The target was a bacterial VCBS repeat-containing protein.

Target sequence: MQLPAKDPAAFVPEGHALFEKVSGDLNKDGLQDLVLIIKGTDSSKIINHEYRGRLDRNRRGLLVLFNKNDGYETAAKNYECFSSENEEGGVYYAPELSVEVKNSNLIIHYGHGRYGYWSYTLKYKDADFELIGYDATSSTGPVINSETSINFLTRKMQVKKNTNENAESGGEVFKETWKTISIKALIKLSDIKDFDELDMHSW

Starting minibinder: QSSMSAAERKRLLYLRLAVFDLIERIQEYLIEHAKPETKERIRQIFALLERIRKQVYRLNIAQLERTKAFLQQLYAEVQQ

Backbone model:
């Protein structure tokens, strides 16, 4: 018999460390579940940048733990689906990752400074999490270029595109378009090799 | 989170974008004009900018306005 593990850190695999912890009810059982963001511990991924100093380029991943009252049970895992905190380039910063649980959905948010932000909404079903939504804002500095919203359950895609070439911040003029997208199956969290490689624009 | 108006949410969004834009413009300028004798100063400014960047999503409108003003002044100073 295996003793129940109450400490979420016990579920972190060898070669990884806990990076961040978020809680919420993901399976609608009224108990608070955990989303662990983990990071690799390979010392060869640590570099010295001339101006930014010591940078850790280990990839990150996630682990979802369902609360079972007497411990936790692994509900989903994908150990390297996220970019590192630090990527190659002069002033380039990797997109800032944040995760939340809202309305029993797992929401993965990326923010990339002056270039935009986007999010993935995933819902627990059939022993995995399925991608049910995508929302993105593309910007150039303080000016928004476009906003995209995809509902994979209704198969509708909305794009709002700025048509004012001379817009200053807040002066955008948006033209909305919609289309029905064709999908064969919802993307599963466990099958995402790299969120940065998902093509959300070929639908 | 408090119930913000649509106008307040929009103001918050555009302030965040402006702050991020200023941070990256300062960094681009410093690298483009880097000299061996300014390297440590550049590192100190980058460390400051990174701390600000990590806090942007936690700042309210008033804090973002002050941060934007600070970054505008810093940008002017590094160009002297």
């Amino acid at each position: 018999m295996q003793l129940p593990a109450k400490d979420p850190a016990a579920f972190v695999p060898e070669g990884h460390a806990l990076f961040e912890k978020v809680s919420g009810d993901l399976n609608k059982d009224g108990l608070q579940d955990l989303v662990l963001i983990i990071k690799g511990t390979d010392s060869s991924k640590i570099i010295n940048h001339e101006y930014r100093g010591r940078l850790d380029r280990n990839r990150r991943g996630l682990l979802v733990l369902f609360n079972k009252n007497d411990g936790y049970e692994t509900a989903a895992k994908n150990y390297e689906c996220f970019s590192s905190e630090n990527e190659e380039g002069g002033v380039y910063y990797a997109p800032e990752l944040s995760v939340e649980v809202k309305n029993s959905n797992l929401i993965i948010h990326y923010g990339h400074g002056r270039y935009g932000y986007w999010s993935y909404t995933l819902k627990y079903k059939d022993a995995d999490f399925e991608l049910i939504g995508y929302d993105a804002t593309s910007s150039t500095g303080p000016v928004i270029n476009s906003e995209t919203s995809i509902n994979f359950l209704t198969r509708k895609m909305q794009v709002k595109k700025n048509t004012n070439e001379n817009a200053e911040s807040g002066g955008e003029v948006f033209k909305e378009t919609w289309k029905t997208i064709s999908i064969k199956a919802l993307i599963k969290l466990s099958d995402i090799k790299d969120f940065d490689e998902l093509d959300m624009h070929s639908w | 989170q408090s119930s913000m108006s649509a106008a307040e949410r929009k103001r918050l969004l555009y302030l965040r974008l402006a702050v991020f834009d200023l941070i990256e413009r300062i960094q681009e300028y410093l690298i483009e004009h880097a000299k061996p004798e300014t390297k440590e100063r550049i590192r100190q400014i980058f460390a400051l900018l990174e701390r600000i960047r990590k806090q942007v999503y936690r700042l309210n409108i008033a804090q973002l306005e002050r941060t934007k003003a600070f970054l505008q002044q810093l940008y002017a100073e590094v160009q002297q």

All structures and binding outcomes here came from computational prediction, and none was measured in the lab.

The first trial combined Leu17Ile and Arg43Tyr: a worse binder, by prediction. On the binder's first helix, Leu17 had rested against the target's Ser139 and Pro142, and isoleucine traded Ser139 for Gly141. On the second helix, tyrosine kept Arg43's contact with target Tyr51 but lost its hydrogen bond to the backbone of target Glu50. Either replacement could have been responsible, and the starting sequence remained the working design.

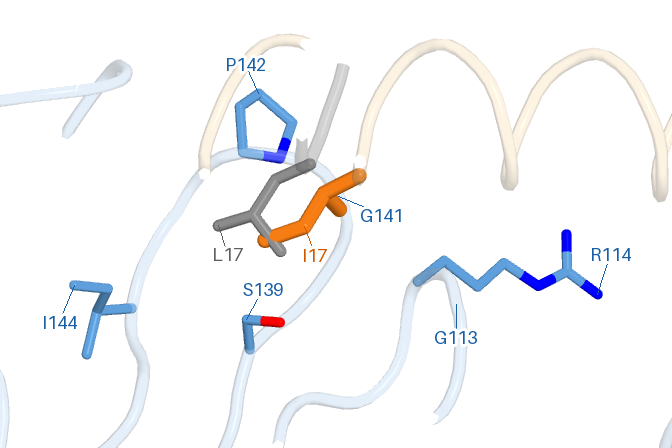
Leu17Ile near target Ser139, Gly141 and Pro142, with the old side chain in gray, the new one in orange and target residues in blue. Throughout, dashed lines are the polar contacts of just the one model drawn; the discussion ignores those that don't recur across predictions.

When Ala34Ile and Arg53Glu were introduced, the predicted complex was far weaker. Isoleucine, in a binder loop, settled against target Tyr51, which alanine had only grazed. On the second helix, however, Arg53 had formed a salt bridge with target Glu96, and glutamate put two negative charges side by side. That repulsion was the likelier culprit, though the pair was not separated. Both were dropped.

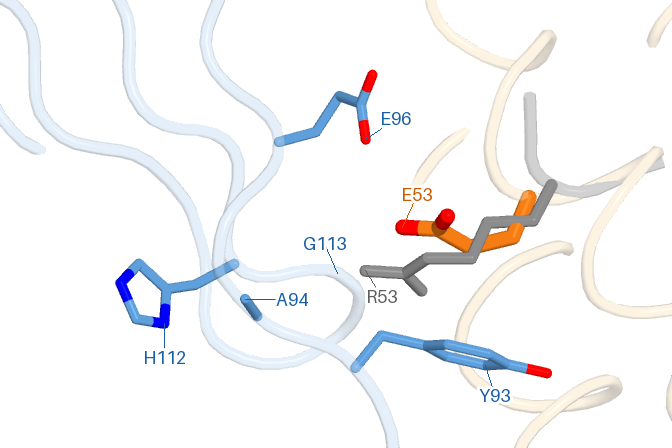
Arg53Glu beside target Tyr93 and Glu96.

In the third trial, Asp21Ser looked like a step backward for predicted binding. From the first helix, Asp21 had made a salt bridge with the target's Arg114 and touched its Gly141 and Pro142. Serine kept only Gly141. This lone replacement suggested that a negative charge next to the arginine was worth having, and the aspartate stayed.

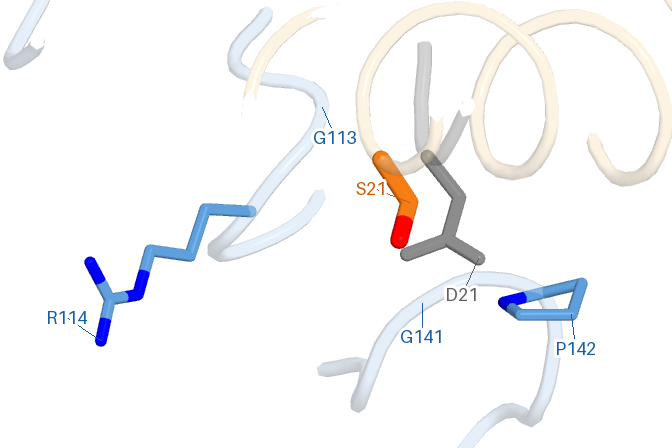
Asp21Ser among target Arg114, Gly141 and Pro142.

Leu17Met with Glu28Asp appeared inconsequential for modelled binding. Methionine held on to target Pro142 and let go of Ser139. Further along the first helix, aspartate preserved Glu28's salt bridge to target Arg114 despite being one carbon shorter. Neither was adopted.

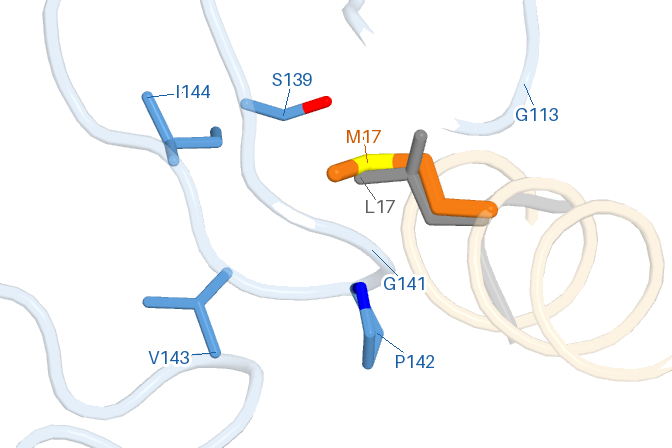
Leu17Met near target Ser139 and Pro142.

Next came Leu17Met alone: essentially no change in predicted binding. Again the contact with target Pro142 survived and the one with Ser139 did not. The serine contact therefore seemed dispensable, at least with a flexible, greasy side chain at this position. The working design kept its leucine.

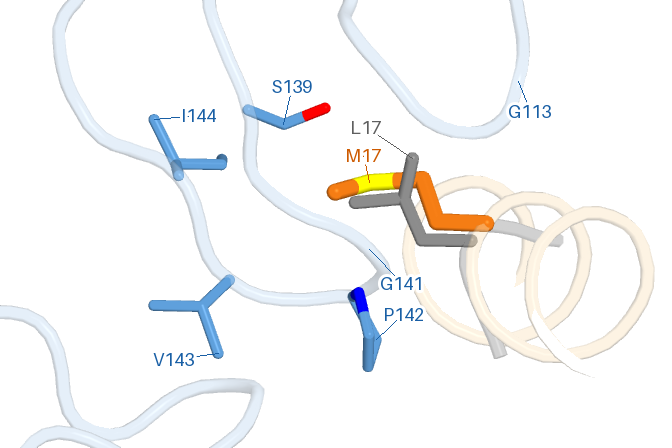
Leu17Met on its own, with target Ser139, Gly141 and Pro142.

With Leu13Phe in place, the computed complex was about as tight as before. Leu13, on the first helix, had touched only Tyr117 of the target, while the larger ring also reached Thr137 and Ile144. Binder Glu24 picked up a hydrogen bond to the backbone of target Arg114 as well. The extra contacts brought no clear benefit, so leucine stayed.

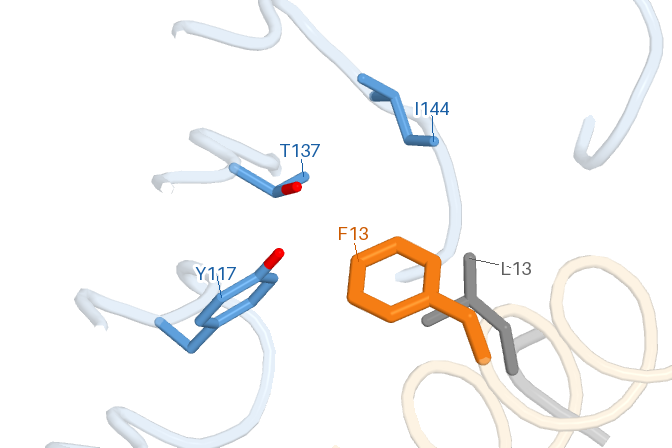
Leu13Phe against target Tyr117, Thr137 and Ile144.

The variant carrying Leu17Val and Gln27Trp looked like a setback in the prediction. Valine, like isoleucine earlier, lay against target Gly141 and Pro142. On the same helix, tryptophan covered target Tyr92 and Tyr93 but gave up glutamine's hydrogen bond to Tyr93. Other contacts shifted too, including a new salt bridge from binder Lys54 to target Glu85. The lost hydrogen bond or valine's shorter reach might have been to blame, and neither replacement was kept.

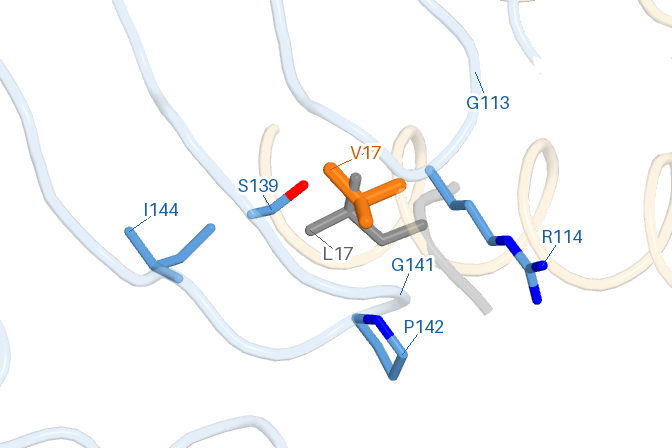
Leu17Val near target Ser139, Gly141 and Pro142.

Lys39Gln appeared to make little difference to predicted binding. On the second helix, Lys39 had leaned on target Glu50 and Tyr51, forming a salt bridge with the glutamate. Glutamine lost that bridge but stayed against Tyr51 and hydrogen-bonded to it. This could have been an even trade, or the bridge may have been worth little. The working design was unchanged.

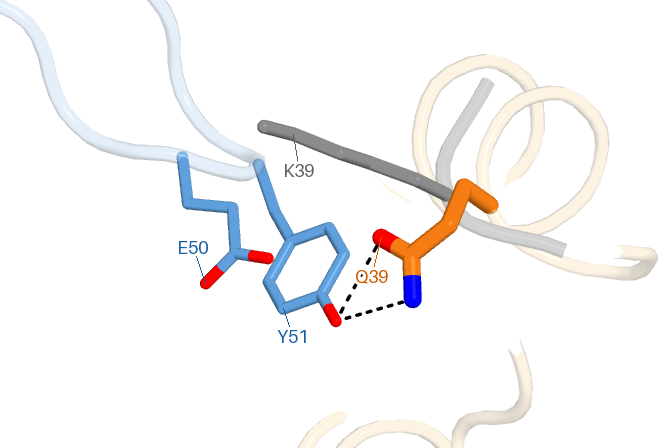
Lys39Gln beside target Glu50 and Tyr51.

The ninth trial paired Leu17Val with Arg53Glu: a far worse binder, as computed. The variant could not be placed reliably on the target, so there were no new contacts to read. Both trials containing Arg53Glu had now fallen sharply, which strengthened the suspicion that Arg53's pairing with target Glu96 mattered, although valine may have added to the damage. The variant was discarded.

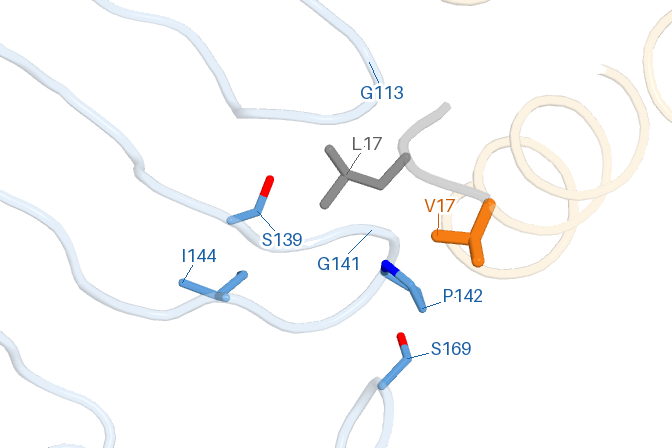
Leu17Val with target Ser139, Pro142 and Ile144.

When Phe20Asp and Arg25Trp went into the first helix, the modelled complex was much weaker. Here too, no dependable binding arrangement emerged. Phe20 had lain against target Gly113, and Arg25 had sat near the like-charged target Arg114. A glycine leaves backbone exposed for a flat ring to cover, and a small, charged aspartate would plausibly do that job badly. The bulky tryptophan could not be cleared of blame, though, and both were set aside.

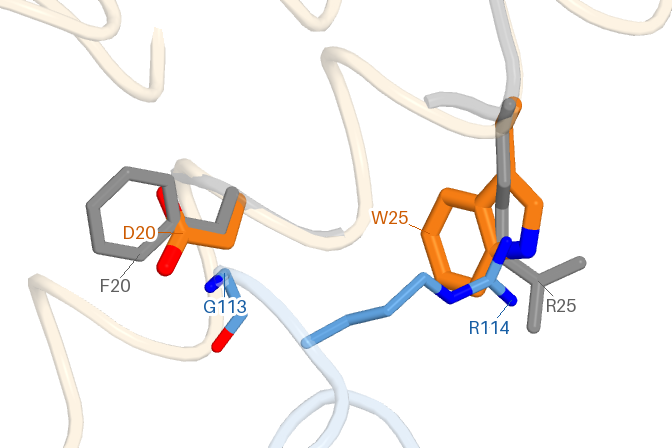
Phe20Asp and Arg25Trp laid onto the earlier design's pose, near target Gly113 and Arg114.

Honestly, Ile31Ala with Lys54Arg looked like a wash for predicted binding. Shrinking Ile31 on the first helix removed most of its contact with target Tyr51, and binder Lys39 slipped off that ring too. On the second helix, Lys54 had only brushed target Glu96, and arginine found no lasting partner. Neither position seemed to bear much load, and neither replacement was carried forward.

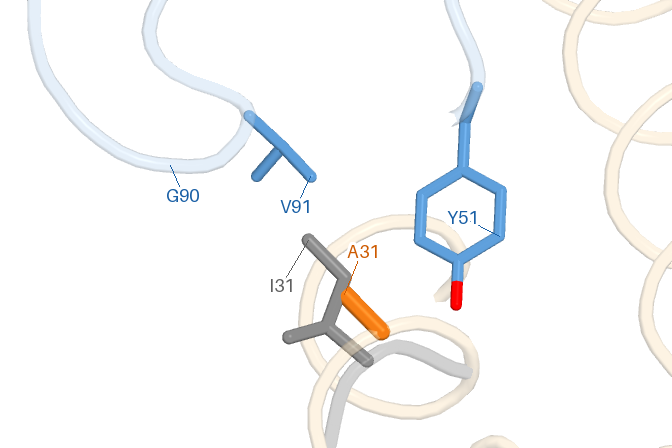
Ile31Ala near target Tyr51 and Val91.

Leu17Lys together with Arg43Lys appeared detrimental to computed binding. Lysine at 17 kept only target Pro142, as methionine had done harmlessly, but it brought a charge to a largely nonpolar spot. Lysine at 43 still touched target Tyr51 but lost the hydrogen bond to the target's Glu50 backbone. The trial could not distinguish these explanations, and the working design stood.

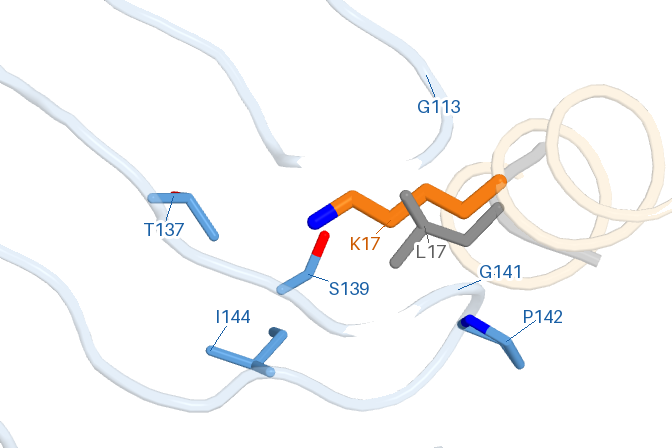
Leu17Lys near target Ser139, Pro142 and Ile144.

Then came Tyr14Asn and Tyr57His: no real change in predicted binding. On the first helix, Tyr14 had spread across target Ile144, Ser169, Gly170 and Glu172. Asparagine lost that packing but kept a hydrogen bond to Glu172 and added one to the backbone of target Pro142. Histidine, on the second helix, met target Tyr117, while binder Lys10 gained contacts with target Glu172 and Phe174. Gains may have offset losses, and both tyrosines were retained.

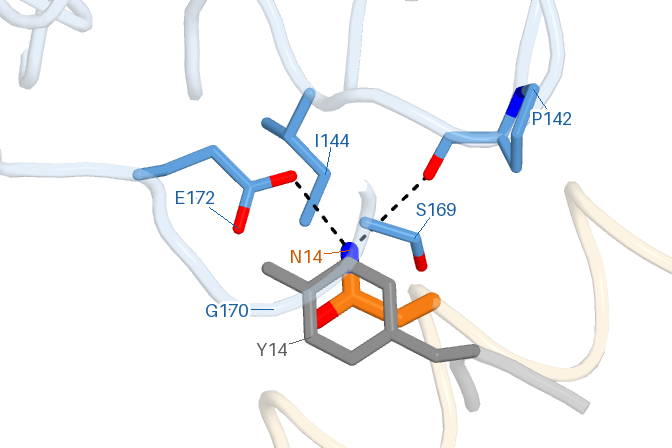
Tyr14Asn among target Pro142, Ile144, Ser169, Gly170 and Glu172.

When Lys39Glu was introduced, the predicted complex was hardly different. The salt bridge with target Glu50 became a meeting of like charges, yet at no evident cost. Taken with the glutamine result, this suggested that charge mattered little at position 39, perhaps because water could screen it. Lysine stayed.

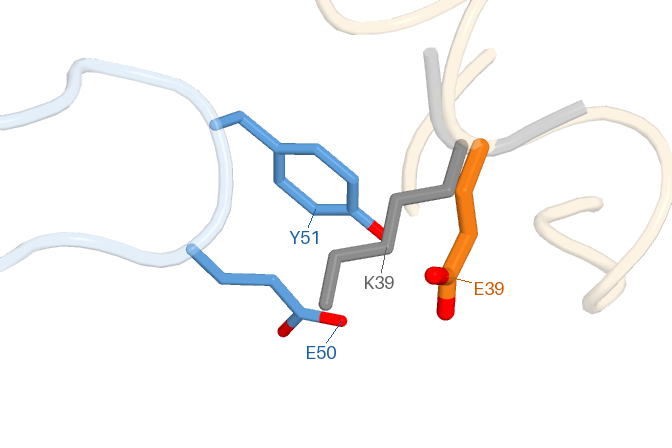
Lys39Glu beside target Glu50 and Tyr51.

The Glu24Asp and Phe46Leu variant looked like a draw in the model. On the first helix, the shorter acid still formed a salt bridge with target Arg114, though binder Asp21 no longer pressed against that arginine. On the second, leucine kept Phe46's contact with target Tyr51 and lost the one with target Arg52. Preserving charge and hydrophobic character was apparently enough to break even, but neither replacement was taken up.

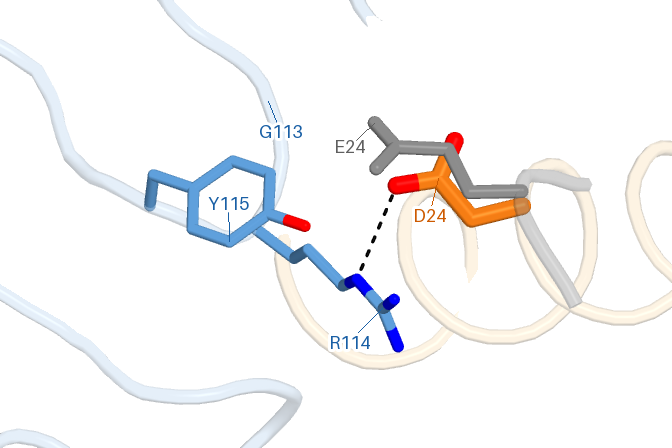
Glu24Asp next to target Arg114.

Ala18Pro appeared neutral for predicted binding. Both residues only skimmed target Pro142. Proline usually strains a helix because it lacks a backbone hydrogen to donate, so an unchanged outcome was no reason to put one in the first helix. Alanine was kept.

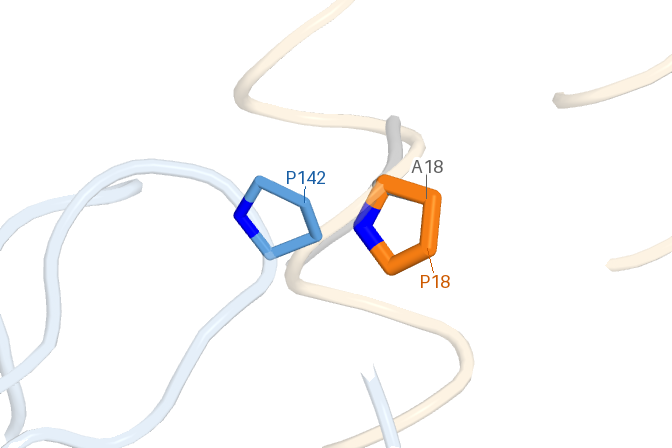
Ala18Pro near target Pro142.

Trial seventeen was Lys10Arg: a better binder, according to the prediction. Lys10, early in the first helix, had no consistent partner in the working design, whereas arginine formed a salt bridge with target Glu147. Binder Glu24 also gained its hydrogen bond to the target's Arg114 backbone, but that had appeared with Leu13Phe to no advantage. The new bridge was thus the likelier cause, helped by arginine's long reach and broad charged tip. Lys10Arg joined the working design.

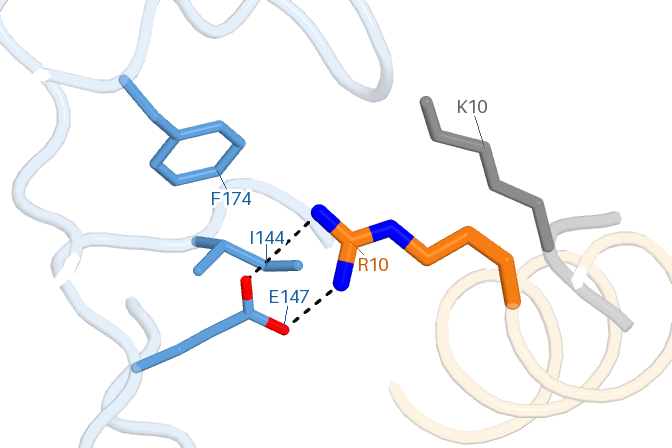
Lys10Arg with target Ile144, Glu147 and Phe174.

When Leu49His and Glu50Asp were added to the second helix of that design, the modelled complex was tighter. Leu49 had made no regular contact with the target, but histidine lay against target Tyr93. Aspartate, like the glutamate before it, only brushed target Arg52 and Tyr93. Binder Phe46 now also touched Tyr93 and hydrogen-bonded to it through its own backbone, while binder Lys39 and Arg43 lost their links to the target's Glu50. A snugger fit around Tyr93 was a plausible explanation, though neither replacement was tested alone. Both were kept.

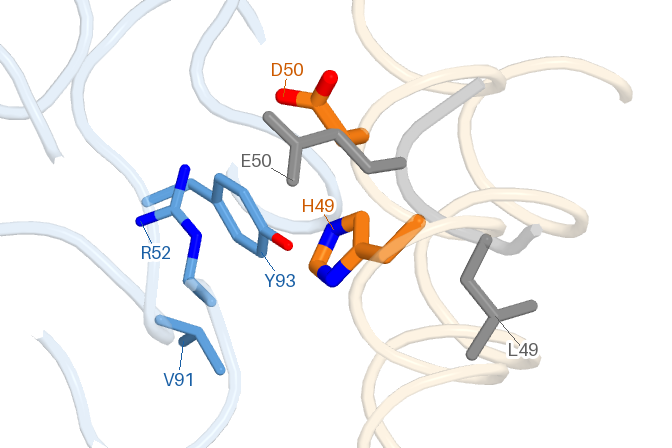
Leu49His and Glu50Asp near target Arg52, Val91 and Tyr93.

The best design overall carried Lys10Arg, Leu49His and Glu50Asp. It was predicted to bind far better than the starting sequence, and its interface was modelled with confidence.

Final sequence: QSSMSAAERRRLLYLRLAVFDLIERIQEYLIEHAKPETKERIRQIFALHDRIRKQVYRLNIAQLERTKAFLQQLYAEVQQ

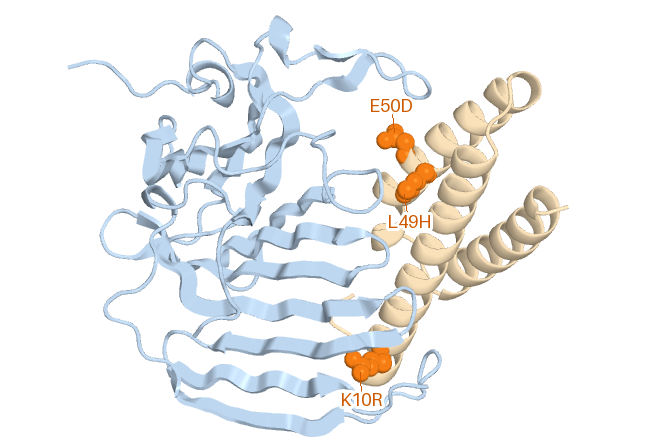
The whole final complex, with the target in pale blue, the binder in pale orange and the side chains that differ from the start as orange spheres.

On the binder's first helix, the predictions favored charges that complemented the target: arginine at 10 for target Glu147, and acids at 21, 24 and 28 around target Arg114, with aspartate apparently serving as well as glutamate at the last two. Between these sat nonpolar contacts: leucine or phenylalanine at 13 against target Tyr117, leucine or methionine at 17 against target Pro142, and Phe20 over target Gly113. On the second helix, they favored a hydrophobic residue at 46 by target Tyr51, the His49 and Asp50 pair near target Tyr93, and Arg53 facing target Glu96.

The clearest things to avoid were removing the acid at 21 and, on the evidence of two paired trials, putting one at 53. Aspartate at 20 and isoleucine, valine or lysine at 17 were also suspect, though each was tried only alongside another replacement. Charge at 39 and extra bulk at 13 made little predicted difference, so a contact was not necessarily valuable just because it was there.